# Substitutions in a minibinder against a sucrose-phosphatase C-terminal domain-containing protein

The target was a sucrose-phosphatase C-terminal domain-containing protein from Sulfidibacter corallicola.

Target sequence: MEYQVRQEILDLHRFFQDWFNGVLPKNAASVQRLDRALNPQFRIVSPHGILTEKPRLMEGIEQAHGVHAGKGFRIWIDNVTCRQLSPDLMLATYEEWQESEGTKRGRVSSALFQKQVTAPNQVTWLHVHETWLPQSP

Starting binder: SAQAILVLVLLFPSTYKYYYKKLKEKSPKFRKAVEEGPGSDEDALIDFLQSLDGDDDEEIEEIIRRR

Co-folded model of the target and the binder:
């Protein structure tokens, strides 16, 4: 399970990077990578403490194709650790870094995954909770 | 919707500059909100998007959808 979770964290953030840079075709097939990855009851809490459910997240992503094209936008993941909570359930903690136009910001995320054979990496995202990492001037 | 844009800004903070610039240029409501609201540009955008109602949301959504 850990291999699939580590790969899913990397692959989904690569999807976001490619989508925002306009590298992927702007169509439903490309967006389906995100839709298949997210559990129907997926929820995410931003560093501002705002909870978002899957339908609202999908809407935002669909509207944002190519918004960072030509701006040096990058996402990368660091320091992934995993804890098996049950046979079908894994908690991961990782850093997510985003850079655009020379400015970078980091967050630490706790993410809950469930086994799902139909998902891209055979795991679905159930919940994410994010906190800002300290920023250097 | 404007709430979907709010989600993007919260999860992908670098996106705020794109939406802030667009709204600053095209929305008198946003310009007024910036003058009366929080000091940081990012927080001002977040607060503005959180405050929108249905009629305002539609106007702001149209501004954001245009290139």
């Amino acid at each position: 399970m850990e291999y699939q979770v580590r790969q899913e964290i990397l692959d989904l953030h690569r999807f976001f990077q490619d989508w925002f840079n306009g590298v992927l075709p702007k169509n439903a097939a490309s967006v389906q990578r995100l839709d298949r990855a997210l559990n129907p009851q997926f929820r995410i809490v931003s560093p501002h403490g705002i909870l978002t459910e899957k339908p609202r997240l999908m809407e935002g992503i669909e509207q944002a194709h190519g918004v960072h094209a030509g701006k040096g936008f990058r996402i990368w993941i660091d320091n992934v650790t995993c804890r098996q909570l049950s046979p079908d359930l894994m908690l991961a903690t990782y850093e997510e870094w985003q850079e655009s136009e020379g400015t970078k910001r980091g967050r630490v995320s706790s993410a809950l995954f469930q086994k799902q054979v139909t998902a891209p990496n055979q795991v679905t995202w159930l919940h994410v909770h994010e906190t800002w990492l300290p920023q250097s001037p | 919707s404007a709430q979907a844009i709010l989600v993007l800004v919260l999860l992908f903070p670098s996106t705020y500059k794109y939406y802030y610039k667009k709204l600053k240029e095209k929305s008198p409501k946003f310009r007024k909100a910036v003058e009366e609201g929080p000091g940081s540009d990012e927080d001002a955008l977040i607060d503005f998007l959180q405050s929108l109602d249905g009629d305002d949301d539609e106007e702001i959504e149209e501004i954001i959808r245009r290139r």

All structures and binding outcomes here are computed predictions, and none was measured in an assay.

## Ser1 to Met and Leu10 to Ile

In the starting binder, the first baseline, Ser1 hydrogen-bonded to target Glu59. Leu10 lay against target Ser46, His48 and Ile50, with a backbone hydrogen bond to Arg107.

The predicted effect of the pair on binding was neutral, and the baseline stayed. Met1 rested on target Gln63, and Ile10 kept the packing of leucine. The lost hydrogen bonds were apparently dispensable or compensated.

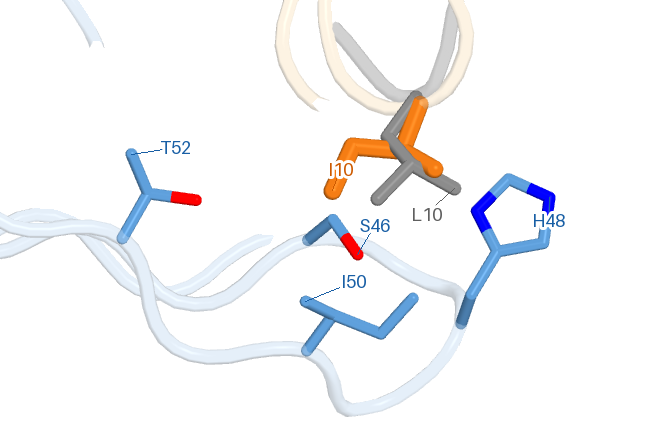
Binder Leu10 to Ile beside target Ser46, His48, Ile50 and Thr52, with the old side chain gray, the new one orange and target residues blue. Each close-up shows one of several predicted models, with close polar atoms joined by dashes; the description keeps to bonds found in a majority of the models.

## Leu8 to Val

Binder Leu8, in the first helix, touched target Phe20, Gly60, Ile61 and Ala64.

The variant behaved in the model as a greatly improved binder and became the baseline. Val8 kept all but Ile61, while binder Thr15 reached target Val67 and binder Tyr19 hydrogen-bonded to target Gln63. The shorter side chain probably let the binder settle closer to the target helix.

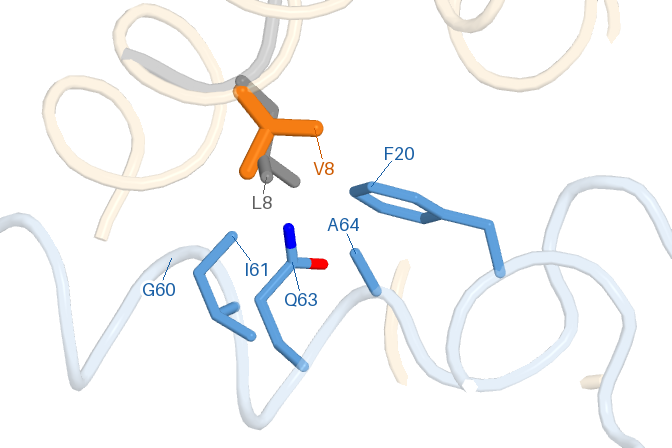
Binder Leu8 to Val near target Phe20, Gly60, Ile61 and Ala64.

## Leu10 to Met and Leu11 to Val

Binder Leu10 covered target Ser46, His48 and Ile50. Leu11 sat on target Ile44 and Ser46, its backbone bonding to Gln98 and Arg107.

By prediction, this design may well bind far less tightly than the baseline, and it was dropped. Both new residues lost Ser46, and Val11 gained target Leu57 but gave up the Gln98 bond. A poorer fit against the target strands seemed likely, though either substitution could have been responsible.

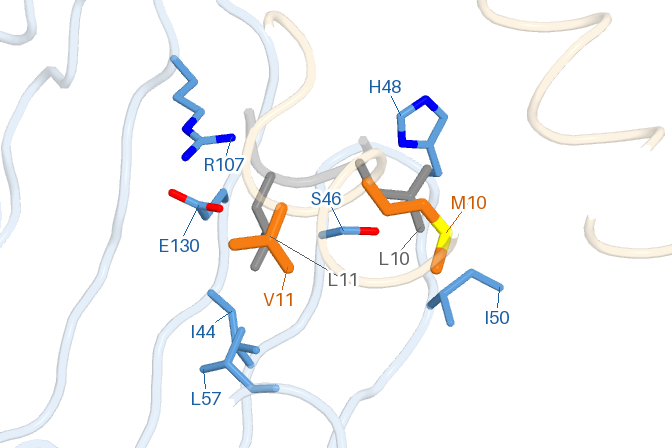
Binder Leu10 to Met and Leu11 to Val near target Ile44, Ser46, His48, Ile50 and Arg107.

## Gly37 to Asn and Glu61 to Asp

Binder Gly37, in a loop, had no stable target contact. Glu61, in the binder's last helix, lay near the like charge of target Glu59.

The computed effect on binding was favorable, and both substitutions were carried forward. Neither new residue held a target contact. The shorter aspartate may have eased repulsion, but the first design had also lost that charge pairing without benefit, so the cause remained uncertain.

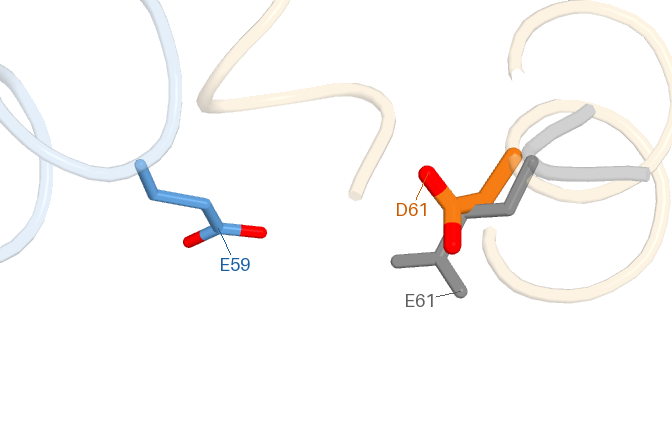
Binder Glu61 to Asp with target Glu59.

## Val7 to Ala

Binder Val7 rested on target Thr52 and Leu57.

The variant was predicted to behave much like the baseline, which was retained. Ala7 kept only Thr52, and binder Thr15 picked up target Phe20. The Leu57 contact appeared nonessential.

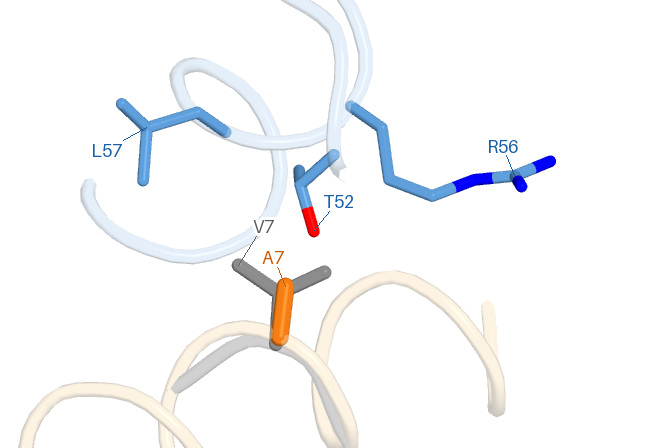
Binder Val7 to Ala beside target Thr52, Arg56 and Leu57.

## Phe12 to Thr and Ser14 to Leu

Binder Phe12, in the loop after the first helix, nestled among target Phe16, Phe20 and Ile75. Ser14 hydrogen-bonded to target His68.

This design was expected to bind far less tightly and was set aside. The binder shifted, with Thr12 leaving Phe16 and Ile75 to bond with target His68 and Gln98, and Leu14 spreading over target Gln98 to Ser100, Thr103 and Arg105. These contacts probably could not replace a buried aromatic ring.

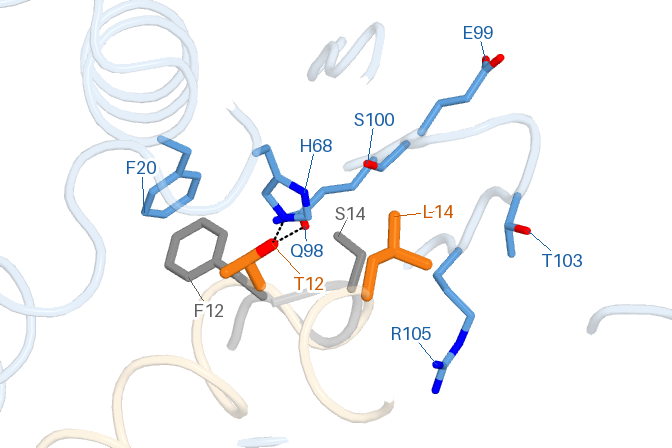
Binder Phe12 to Thr and Ser14 to Leu near target Phe20, His68, Gln98 and Thr103.

## Ala4 to Tyr, Leu11 to Lys and Tyr19 to Leu

Binder Ala4 touched target Glu59, Leu11 lay on target Ile44 and Ser46, and Tyr19 packed and bonded with target Gln63.

The predicted effect was severely detrimental, and the baseline stood. No reliable binding arrangement emerged. Bulk at position 4, a charge on the nonpolar Ile44 surface or the lost tyrosine bond could each have contributed.

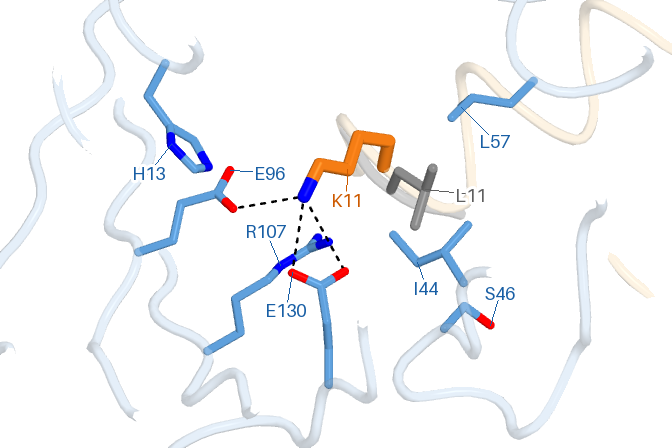
Binder Leu11 to Lys near target Ile44, Ser46, Leu57 and Arg107.

## Phe12 to Glu

Binder Phe12 occupied the pocket lined by target Phe16, Phe20 and Ile75.

The variant behaved as a badly compromised binder in the model and was rejected. Glu12 formed a salt bridge with target Arg107 and a hydrogen bond to Gln98, but lost Phe16 and Ile75 and approached the negative Glu96. The new polar bonds likely failed to repay the lost packing and the cost of burying a charge.

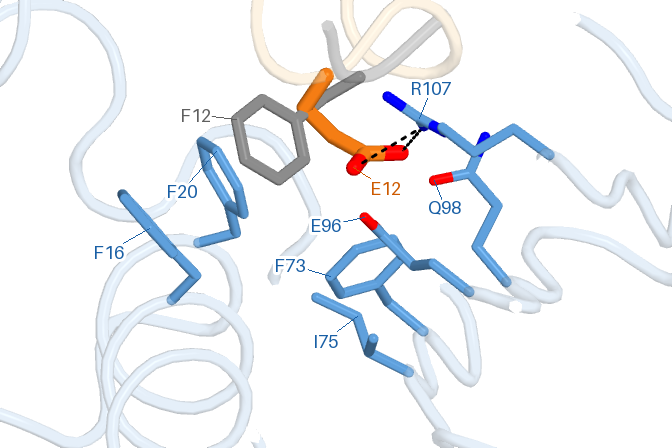
Binder Phe12 to Glu among target Phe16, Phe20, Ile75, Glu96 and Arg107.

## Ala4 to Gly, Phe12 to Met and Ser14 to Ile

Binder Ala4 met target Glu59, Phe12 filled the hydrophobic pocket, and Ser14 bonded to target His68.

The design may well bind far less tightly, according to the prediction, and was not kept. Met12 retained the pocket contacts and Ile14 packed broadly, but Gly4 only grazed the target and binder Ser1 and Gln3 lost their partners. Glycine may have loosened the helix, and methionine may have fitted less snugly than a ring.

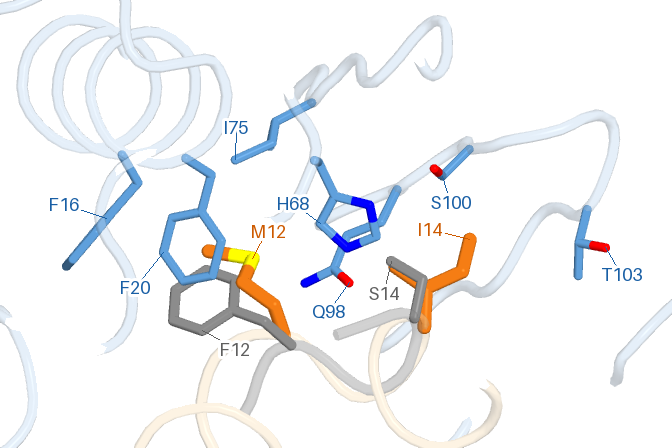
Binder Phe12 to Met and Ser14 to Ile near target Phe16, Phe20, His68, Ile75 and Gln98.

## Ala4 to Glu

Binder Ala4 sat against target Glu59.

The computed effect of this single substitution was strongly detrimental, leaving the baseline unchanged. The binder could not be placed with confidence. A longer, negative side chain probably both crowded the target helix and repelled Glu59.

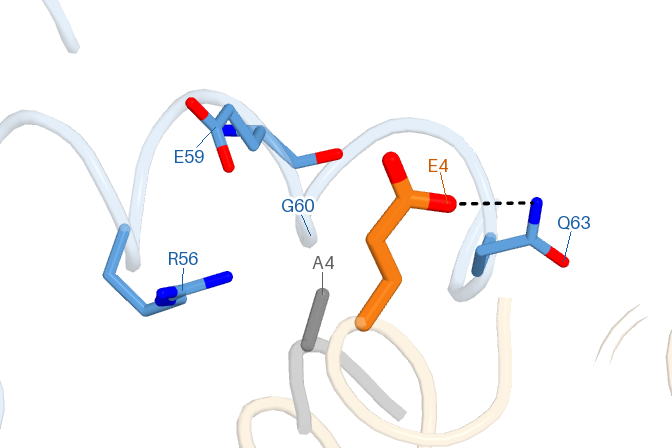
Binder Ala4 to Glu beside target Arg56, Glu59, Gly60 and Gln63.

## Ser1 to Lys and Phe12 to His

Binder Ser1 bonded to target Glu59, and Phe12 contacted target Phe16, Phe20 and Ile75.

The variant was modelled as a much poorer binder and was discarded. It found no dependable position on the target. Since Ser1 had been replaced before without evident cost, the polar histidine in a hydrophobic pocket was the likelier cause.

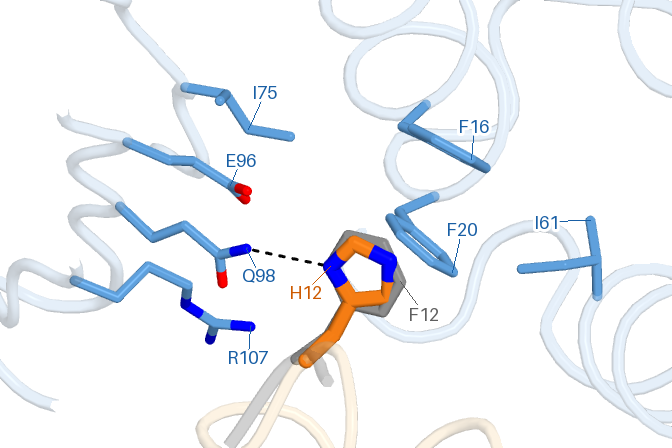
Binder Phe12 to His among target Phe16, Phe20, Ile61 and Ile75.

## Gln3 to Lys and Lys24 to Met

Binder Gln3 leaned on target Arg56, while Lys24 had no lasting target contact.

This design was expected to bind about as tightly as the baseline, which remained. Lys3 still touched Arg56, Met24 stayed off the interface, and binder Arg65 formed a salt bridge with target Glu59. Lysine's flexibility may have kept its charge clear of the arginine.

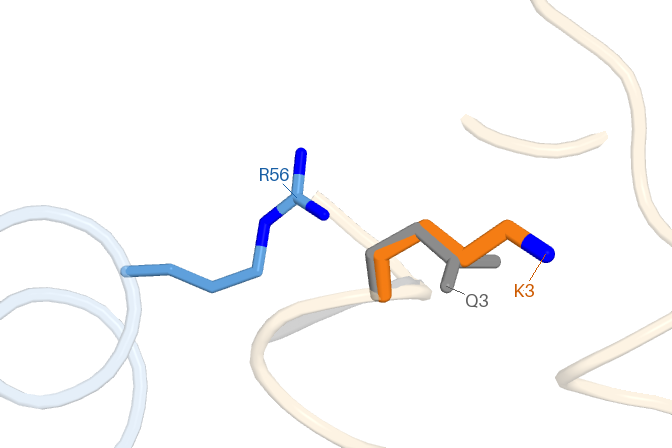
Binder Gln3 to Lys beside target Arg56.

## Gln50 to Val

Binder Gln50, in the fourth helix, only brushed target Ile50.

The predicted effect was neutral, and the substitution was not adopted. Val50 made equally faint contact, probably too distant for its hydrophobicity to matter.

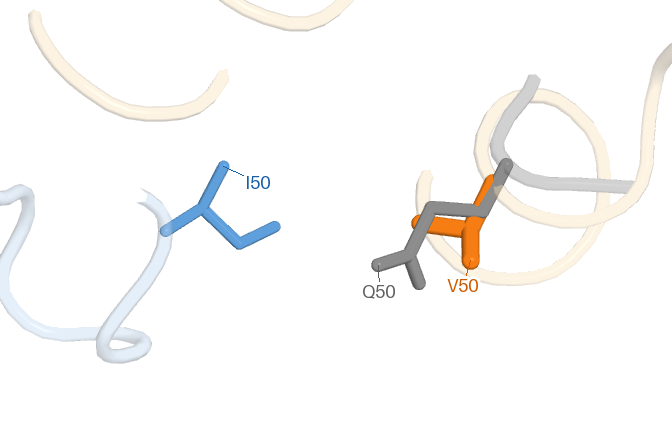
Binder Gln50 to Val near target Ile50.

## Ala4 to Leu and Gln50 to Glu

Binder Ala4 touched target Glu59, and Gln50 skimmed target Ile50.

The variant behaved as a severely compromised binder in the prediction and was dropped. Glu50 remained marginal. Leu4 pressed on target Glu59, Gly60 and Gln63, while binder Ser1 and Gln3 lost their hold on Glu59 and Arg56. The added bulk plausibly pried the start of the helix away.

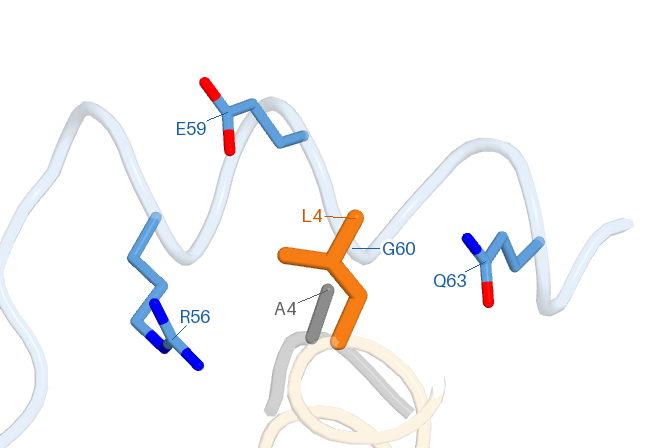
Binder Ala4 to Leu beside target Arg56, Glu59, Gly60 and Gln63.

## Ile5 to Leu, Val8 to Ala and Glu42 to Gln

Binder Ile5 grazed target Gln63, Val8 sat on target Phe20, Gly60 and Ala64, and Glu42 formed a salt bridge with target Arg105.

By computation, this design may well bind far less tightly, so the baseline held. No trustworthy complex was obtained. Alanine may have underfilled the site and glutamine removed a charge pair, but their effects could not be separated.

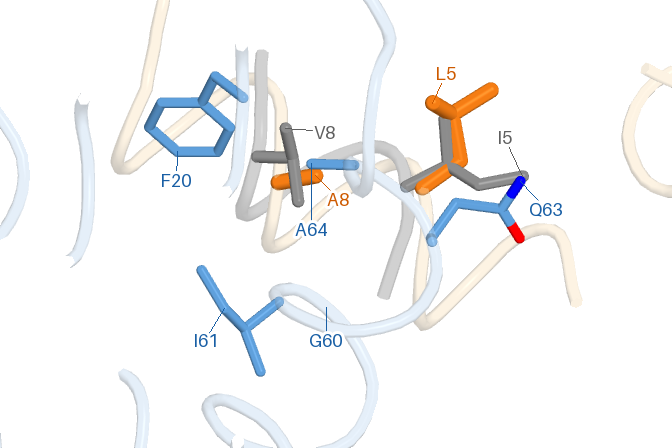
Binder Ile5 to Leu and Val8 to Ala near target Phe20, Gly60, Gln63 and Ala64.

## Phe12 to Leu

Binder Phe12 reached target Phe16, Phe20 and Ile75.

The modelled effect was detrimental, though milder than with glutamate, and phenylalanine stayed. Leu12 touched target Phe20, His68 and Phe73 but missed Phe16 and Ile75, and binder Val8 and Leu11 lost some packing. The pocket seemed to need the ring's size and shape as well as its hydrophobicity.

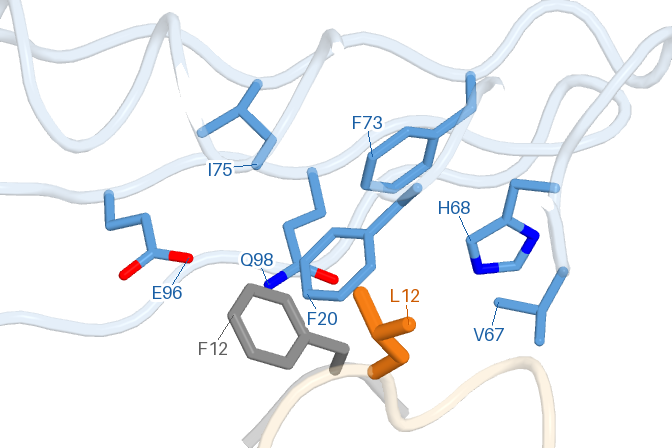
Binder Phe12 to Leu near target Phe20, His68, Phe73 and Ile75.

## Ser14 to Pro, Thr15 to Ser and Ala33 to His

In the binder's second helix, Ser14 bonded to target His68, and Thr15 lay on target Val67 and His68. Ala33, in the third, had no consistent target contact.

The variant behaved as an improved binder in the model and became the baseline. Pro14 packed against target Phe73, Gln98 to Ser100 and Thr103, while Ser15 took over the His68 bond. Binder Lys17 bonded to the backbone of target Glu101, and His33 stayed clear of the target. Proline often suits a helix's first turn and may have stiffened it, although no substitution was tested separately.

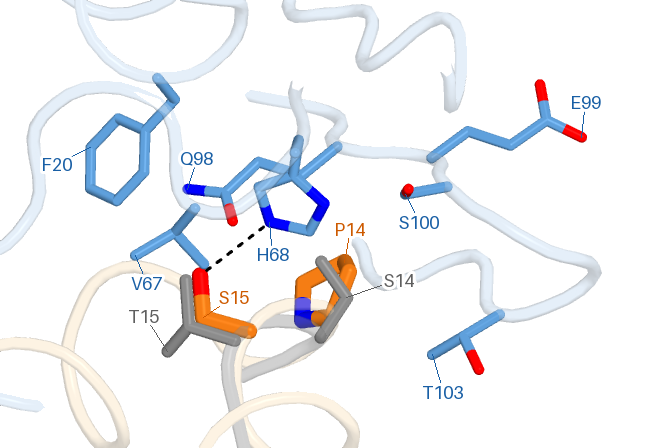
Binder Ser14 to Pro and Thr15 to Ser near target Val67, His68, Gln98, Ser100 and Thr103.

## Leu10 to Asp, Gln50 to Phe and Arg65 to Gln

Binder Leu10 covered target His48 and Ile50, Gln50 lightly touched that same isoleucine, and Arg65 paired with target Glu59.

This design was predicted to bind far less tightly and was not kept. Asp10 hydrogen-bonded to target Ser46 and His48 but left Ile50, which Phe50 now covered. Gln65 lost the salt bridge. Exchanging nonpolar packing for a partly buried charge was a plausible, though unconfirmed, cause.

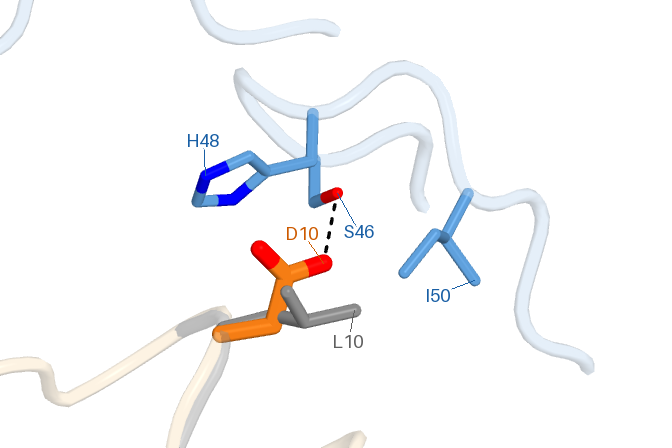
Binder Leu10 to Asp beside target Ser46, His48 and Ile50.

## The final design

The best design carried Leu8 to Val, Ser14 to Pro, Thr15 to Ser, Ala33 to His, Gly37 to Asn and Glu61 to Asp. It was predicted to bind far better than the starting binder, with a confidently modelled interface.

Final binder: SAQAILVVVLLFPPSYKYYYKKLKEKSPKFRKHVEENPGSDEDALIDFLQSLDGDDDEEIDEIIRRR

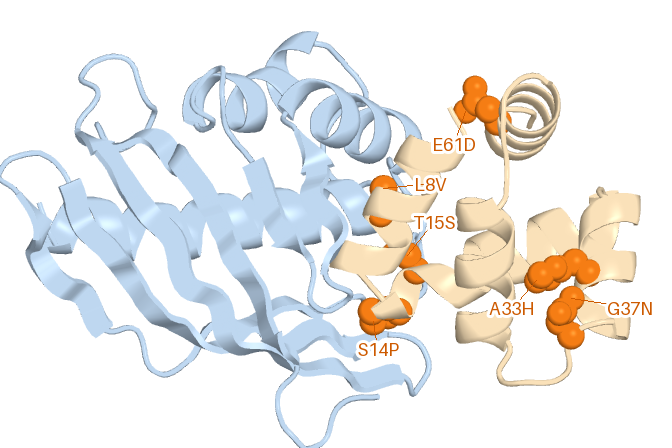
The final complex, with the target pale blue, the binder pale orange and side chains that differ from the start as orange spheres.

## What this target wants from a binder

The predictions favored phenylalanine at binder position 12, in the pocket of target Phe16, Phe20, Ile61 and Ile75. Every design that replaced it fared worse. Along the target helix they favored compact side chains: alanine at binder position 4 against Glu59, and valine at position 8 against Gly60 and Ala64. On the target strands they favored leucine at binder position 11 and leucine or isoleucine at 10.

Binder Pro14 and Ser15 were favored in combination, packing near target Gln98 and bonding to His68. The best model also linked binder Tyr19, Glu42 and Arg65 to target Gln63, Arg105 and Glu59, respectively, though none was tested alone. Binder positions 1, 3, 7, 24 and 50 tolerated at least one substitution.

The predictions argued against acidic residues at binder positions 4 and 12. From combined substitutions, they also cautioned against bulk or glycine at 4, alanine at 8 and charges at 10 or 11. New polar bonds did not rescue designs that gave up the central hydrophobic fit.